Researcher: How does a nanobody grip a site that mixes greasy side chains, exposed strand backbone and charges of both signs? The target is a DUF3343 domain-containing protein from a Planctomycetota bacterium.

Target sequence: MVRGVVLFHTIHDLFRLEAELKRLGIATKAIPTPRELSSDCGSALAFDPAHLNAVRKAVEALKLETEGIAQIDH

Starting nanobody: QVQLQESGGGLVQPGGSLRLSCAASGDIFSRLDVGWYRQAPGHQRELVAVKFVNGNTLYTESVKGRFTISRDNARKMVYLQMNSLKPEDTAVYYCNAFISPADRRPGEEYDYWGQGTQVTVSS

Modelled complex:
Amino acid sequence: MVRGVVLFHTIHDLFRLEAELKRLGIATKAIPTPRELSSDCGSALAFDPAHLNAVRKAVEALKLETEGIAQIDH
Amino acid sequence: QVQLQESGGGLVQPGGSLRLSCAASGDIFSRLDVGWYRQAPGHQRELVAVKFVNGNTLYTESVKGRFTISRDNARKMVYLQMNSLKPEDTAVYYCNAFISPADRRPGEEYDYWGQGTQVTVSS
């Protein structure tokens, strides 16, 4: 199954985004950063690609500087 | 600001192919994530594909392996190659561009949308 992942510089930013998306009713899952990817914090936030626009807007609303978004396939 | 204009839609048989194009205006194209969304009647607009500034791509599950997004920065073009088309791909396809907060300058919007181009897959 195709999933989007947000990559972070810090775990603190992951928790902030996770909380905001939960408030908006958007399911996410914190996972270890997949080994084919790299991030400073070692964890990533997985989401259904259907929510990409909402995820991007939440990142902006929180003024987060993420390491970007990537795809994983389970 | 950025203006986006789609083309290349049309009627095609199941199993056929189409290539959608999106022409972008403005001098910030190289800082934009670019993508395609689609909307069928009675449905919400859904992601099809995005190509991020860093070169990563993201496809929705239903099109992965069949559709390919690409970009040409010199020509300010975004493309969607659609192969093995199915009736469920019938929708209006919208070109989208998004500038991340890290790359956004004062006065720029976060996202931009085209007017859409119809794709109809029918026998």

Modeller: It has to cover the nonpolar patches while giving buried polar groups a partner. All structures and outcomes here are computed predictions, not measurements. Numbering runs sequentially along each chain, with no antibody scheme. Each candidate is compared with the parent, the best design so far.

Researcher: Does Phe98Gln, in CDR3, cost us any binding?

Modeller: No, predicted binding holds about level. Phe98 packs against the target's Arg56, whereas glutamine hydrogen-bonds to it. The pose also changes, so this is more than a simple exchange of contacts. We keep the parent.

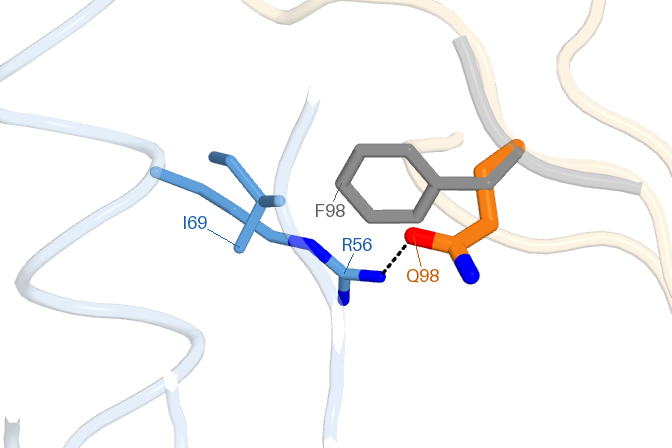
Phe98Gln near target Arg56 and Ile69, with the old binder overlaid on the new pose: old side chain gray, new orange, target residues blue. Each close-up shows one of several predicted models, with close polar atoms joined by dashes; the text follows the consensus of the predictions, so the two can differ.

Researcher: If we introduce Phe52Trp in CDR2, what happens?

Modeller: Predicted binding decreases sharply. Phe52 rests on the target's Ile69, and with tryptophan no reliable pose emerges. The larger ring may not fit.

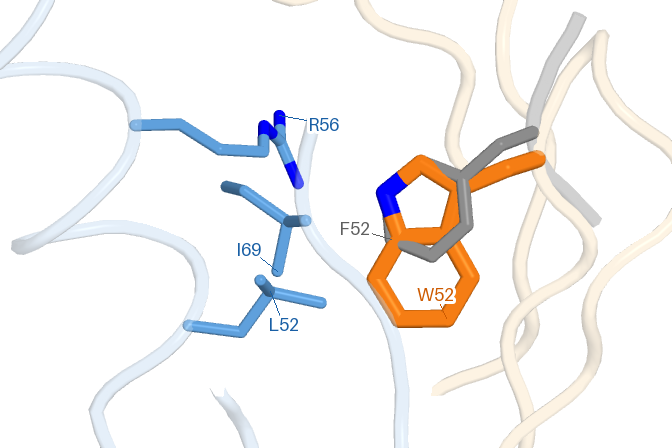
Phe52Trp beside target Leu52, Arg56 and Ile69.

Researcher: Verdict on Leu58Val with Tyr110Phe?

Modeller: Highly detrimental in the model, with no dependable pose. Leu58, in CDR2, lies against target Pro49, Leu52 and Gln71, while Tyr110, in CDR3, packs against and hydrogen-bonds to target Glu60. Valine has less reach and phenylalanine lacks the hydroxyl, so either could be responsible.

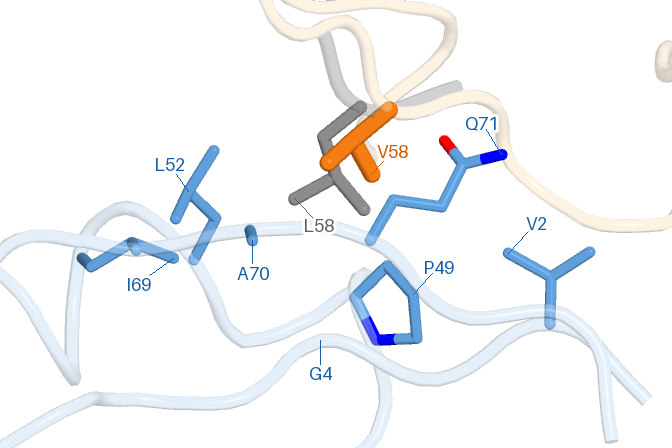
Leu58Val among target residues including Pro49, Leu52 and Gln71.

Researcher: Can Phe52Asp with Tyr110Leu out-bind the parent?

Modeller: No, it is predicted to fall far short, and its placement is uncertain. Aspartate puts a charge where a ring covered target Ile69, and leucine cannot donate tyrosine's hydrogen bond to target Glu60. Their effects can't be separated.

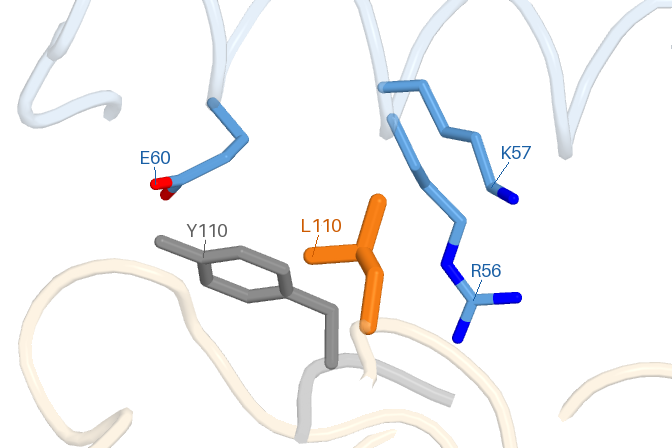
Tyr110Leu, overlaid on the parent's pose, near target Arg56, Lys57 and Glu60.

Researcher: Do Thr57Leu and Phe98Ala make it bind better?

Modeller: No, it is expected to bind worse, without a convincing pose. Thr57, in CDR2, only grazes target Gln71. Alanine offers target Arg56 neither a ring nor a hydrogen-bonding side chain, which may matter, but the leucine could also contribute.

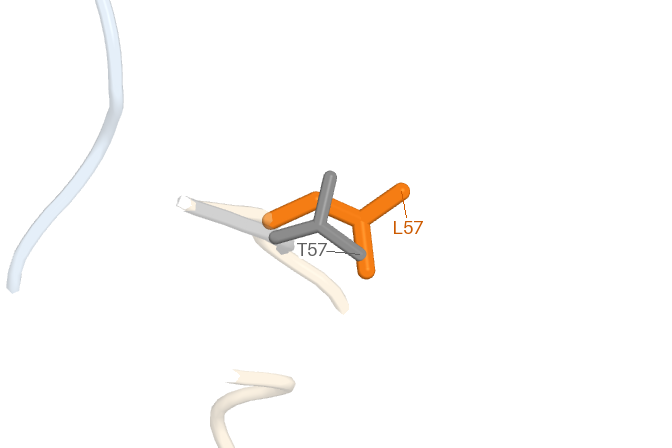
Thr57Leu, overlaid on the parent's pose, with no target residue near enough to draw.

Researcher: How would Phe52Ile change the interaction?

Modeller: The prediction is that it would weaken it greatly, leaving no trustworthy pose. Isoleucine is still hydrophobic, so the contact with target Ile69 seems to depend on shape as well.

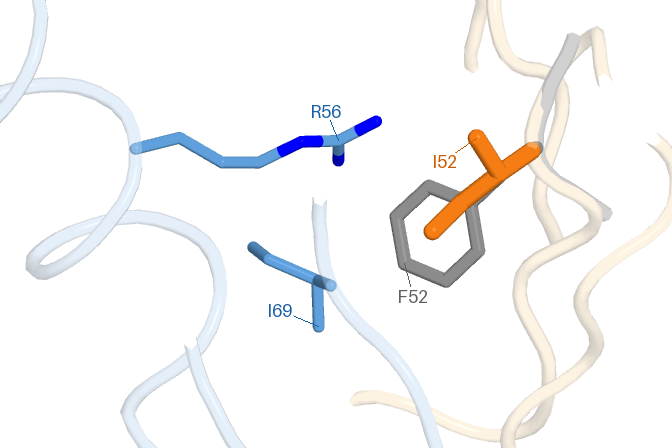
Phe52Ile, overlaid on the parent's pose, near target Arg56 and Ile69.

Researcher: Do we lose anything with Pro101Tyr, in CDR3?

Modeller: No, it gains a great deal of predicted binding. Proline packs on the target's helical Glu60. Tyrosine hydrogen-bonds to Glu60 through its backbone and packs against target Lys63, and the binder's Asn96 gains a hydrogen bond to target Arg56. Replacing proline frees a backbone NH, and a ring suits lysine's long carbon chain; both may help. This becomes the parent.

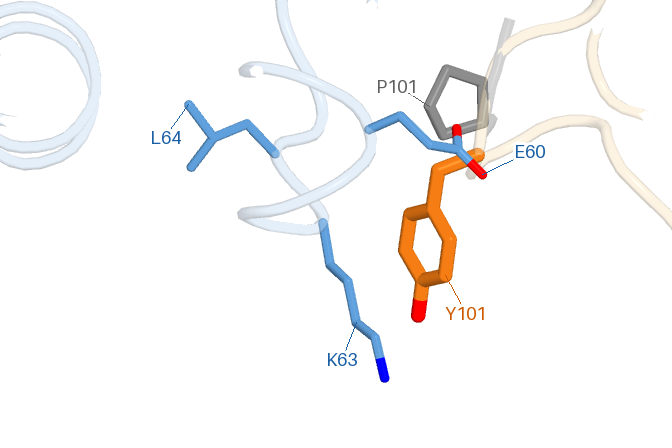
Pro101Tyr beside target Glu60, Lys63 and Leu64.

Researcher: What happens to binding with Phe52Leu?

Modeller: It drops steeply in the model. In this parent, Phe52 touches target Leu52 and Ile69. Leucine keeps only Ile69, and the binder's Leu58 loses target Pro49. The flat ring apparently supports the surrounding packing too.

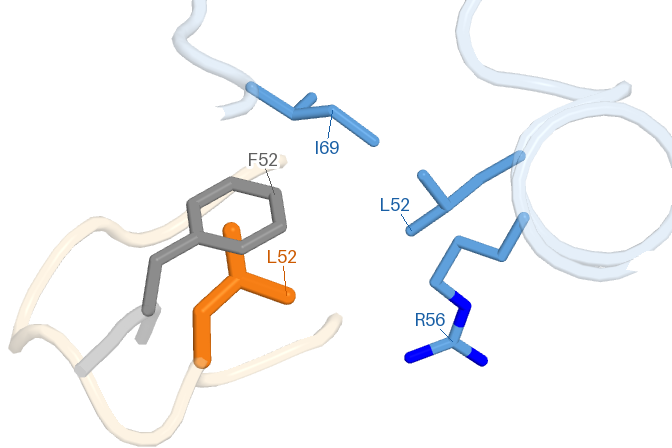
Phe52Leu near target Leu52, Arg56 and Ile69.

Researcher: Your verdict on Tyr59Gly plus Ser100Glu?

Modeller: Beneficial, by prediction. CDR2 position 59 hydrogen-bonds to target Gln71 through its backbone, which glycine preserves. In CDR3, Ser100 brushes target Glu60, while the new glutamate has no stable contact. The binder's Leu58 now also reaches target Gly4, perhaps because glycine lets the strand settle. Neither substitution can take sole credit, and both carry forward.

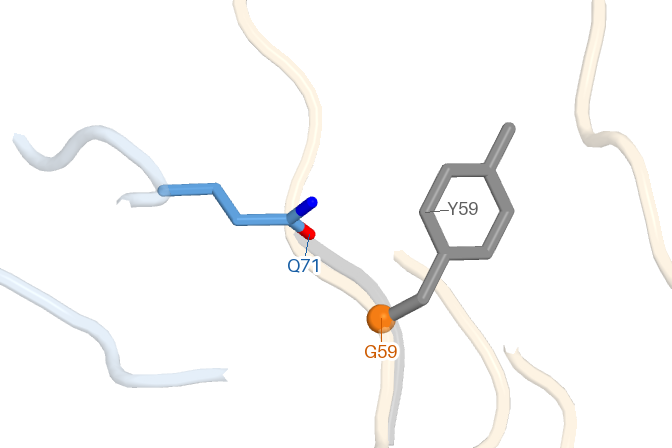
Tyr59Gly beside target Gln71.

Researcher: Could Val50Tyr with Leu58Ala beat that parent?

Modeller: No, it falls well short in the prediction and has no settled pose. Val50, in CDR2, touches target Leu52, and Leu58 now nestles among target Gly4, Phe47, Pro49, Leu52 and Gln71. Tyrosine may crowd this patch, and alanine may leave it hollow.

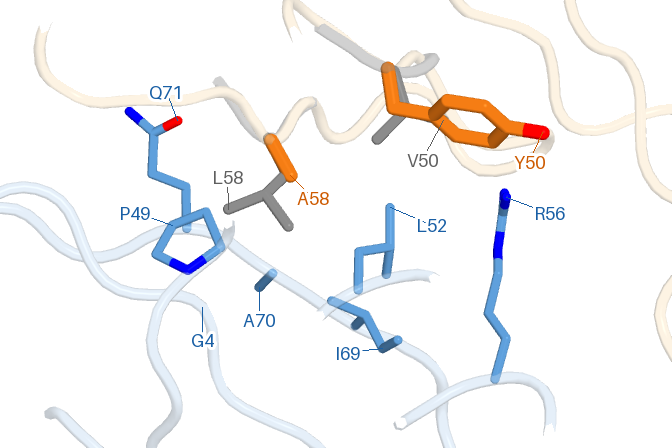
Leu58Ala and Val50Tyr, overlaid on the parent's pose, near target Pro49, Leu52 and Gln71.

Researcher: Does Gly59Asp with Tyr110Trp improve binding?

Modeller: No, predicted binding is much worse. Asp59 keeps the backbone bond to target Gln71 and adds a backbone bond and salt bridge to target Arg3. The binder's Tyr37 also gains target Asn53. But Trp110 only skims target Glu60, where tyrosine packed, the binder's Leu58 loses target Gly4, and its Asp111 loses a salt bridge to target Lys57. New polar contacts don't guarantee a net gain, and either substitution could be at fault.

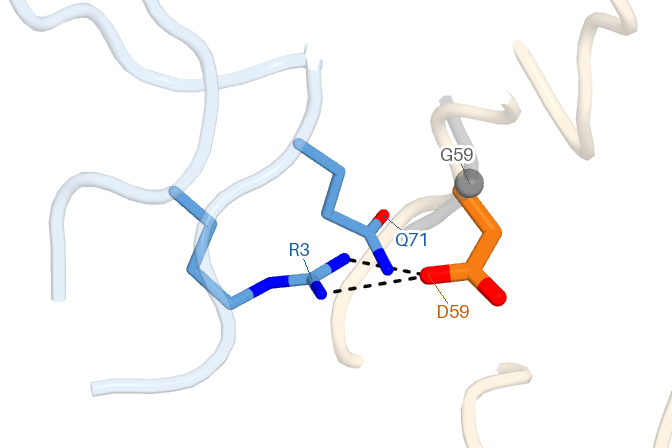
Gly59Asp beside target Arg3 and Gln71.

Researcher: How would Tyr110Ser affect the interaction?

Modeller: It is expected to strengthen it. Tyr110 by now only packs on target Glu60, and serine makes no lasting contact. Meanwhile the binder's framework Tyr37 packs against and hydrogen-bonds to target Asn53. Shedding bulk may let that face seat better, though the previous candidate had the same Tyr37 contacts, so they aren't the whole explanation. Ser110 joins the parent.

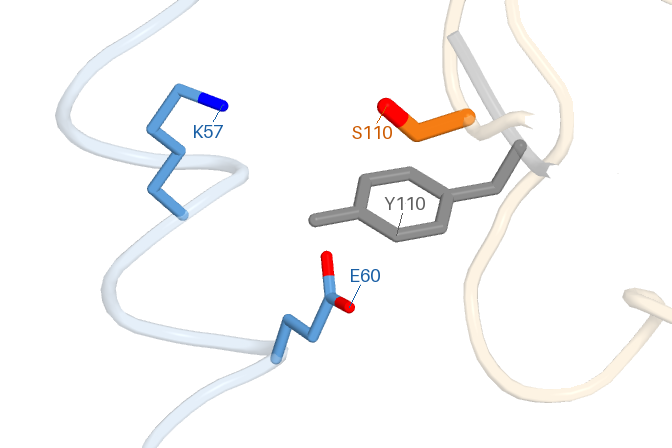
Tyr110Ser near target Lys57 and Glu60.

Researcher: Is there a cost to Val50Ile with Phe52Trp?

Modeller: Yes, much of the predicted binding is lost, along with any clear pose. Both enlarge side chains at the patch formed by target Leu52 and Ile69. Tryptophan was already damaging alone, so we learn little about isoleucine.

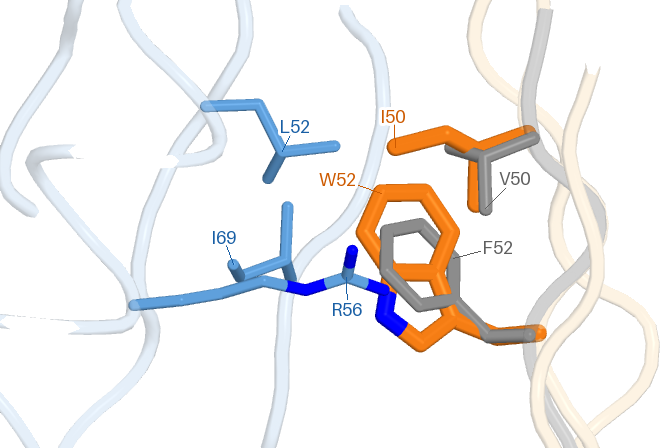
Phe52Trp and Val50Ile, overlaid on the parent's pose, near target Leu52, Arg56 and Ile69.

Researcher: Suppose we introduce Gly59Leu. What happens?

Modeller: Computed binding decreases markedly. The backbone bond to target Gln71 survives, but the binder's Tyr37 loses target Asn53 and its Leu58 loses target Phe47. Glycine's flexibility may help this parent seat itself, though earlier parents did accommodate tyrosine here.

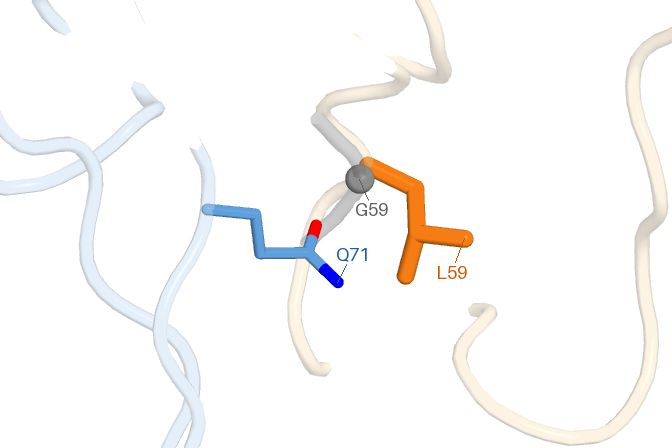
Gly59Leu beside target Gln71.

Researcher: Verdict on Asp33Lys, in CDR1?

Modeller: Strongly detrimental in the prediction, with no credible pose. Asp33 forms a salt bridge with target Arg56, and lysine probably turns that attraction into repulsion.

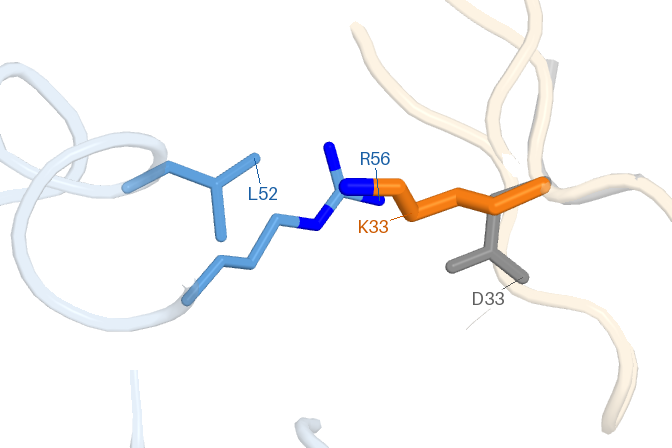
Asp33Lys, overlaid on the parent's pose, near target Leu52 and Arg56.

Researcher: Can Phe52Trp by itself out-bind the current parent?

Modeller: No, it is predicted to fall far short, again without a reliable pose. The changes elsewhere don't appear to make room for a larger ring against target Ile69.

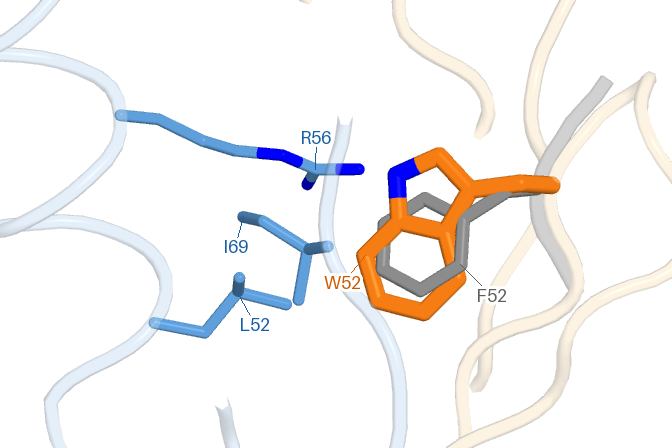
Phe52Trp, overlaid on the parent's pose, near target Leu52, Arg56 and Ile69.

Researcher: Does Leu58Ile with Tyr101Phe bind the target better?

Modeller: No, far worse in the model. Phe101 keeps tyrosine's packing on target Glu60 and Lys63. Ile58 retains target Phe47, Pro49 and Gln71 but loses Gly4 and Leu52, and the binder's Tyr37 switches from target Asn53 to Arg56. That points toward isoleucine's different branching, although the missing hydroxyl isn't ruled out.

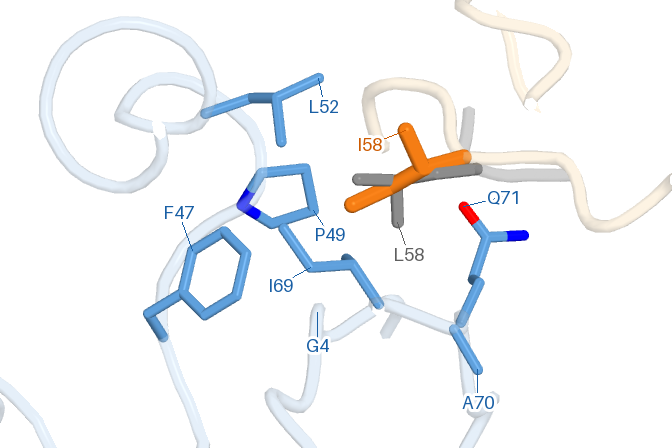
Leu58Ile among target Gly4, Phe47, Pro49, Leu52 and Gln71.

Researcher: And how would Leu58Arg change things?

Modeller: It would weaken predicted binding severely, leaving the pose unresolved. A long, charged side chain is presumably a poor fit for the largely nonpolar space that leucine fills around target Phe47, Pro49 and Leu52.

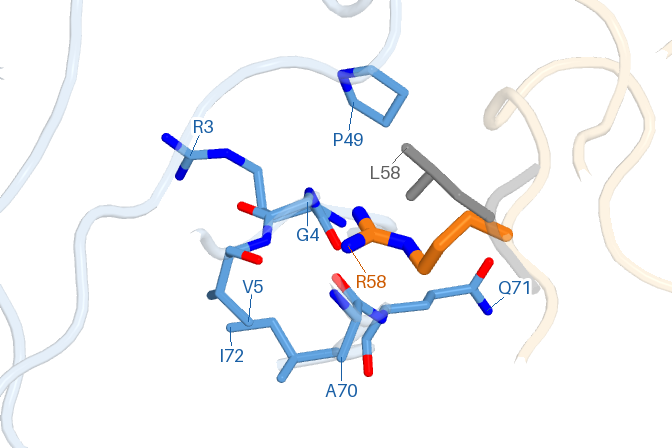
Leu58Arg, overlaid on the parent's pose, near target Arg3, Gly4, Pro49 and Gln71.

Researcher: Which design is best overall?

Modeller: The one carrying Tyr59Gly, Ser100Glu, Pro101Tyr and Tyr110Ser. It is predicted to bind far better than the start, with a confidently modelled interface.

Final nanobody: QVQLQESGGGLVQPGGSLRLSCAASGDIFSRLDVGWYRQAPGHQRELVAVKFVNGNTLGTESVKGRFTISRDNARKMVYLQMNSLKPEDTAVYYCNAFIEYADRRPGEESDYWGQGTQVTVSS

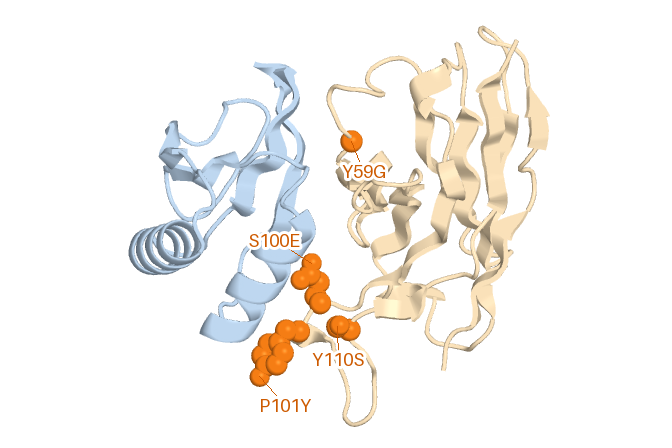
The final complex, with the target pale blue, the binder pale orange and side chains that differ from the start as orange spheres.

Researcher: So what does this target want from a binder?

Modeller: The predictions favor a closely fitted hydrophobic center, with the binder's Phe52 on target Ile69 and its Leu47, Val50 and Leu58 around target Leu52. Along the target's helix, they favor Asp33 opposite Arg56, Tyr37 against Asn53, and Tyr101 across Glu60 and the adjoining Lys63. Binder position 98 accepts phenylalanine or glutamine, the latter in a different pose, and small residues suit 59 and 110 in the best design.

The modelled rim also holds hydrogen bonds from the binder's Asn56 and Glu61 to the backbone of target Ile69 and Val2, and salt bridges from its Lys64 and Arg104 to target Asp73 and Glu60, though no substitution tests these. The predictions argue against reversing the charge at binder position 33, putting leucine at 59, or replacing Phe52 or Leu58, even with similar hydrophobic residues.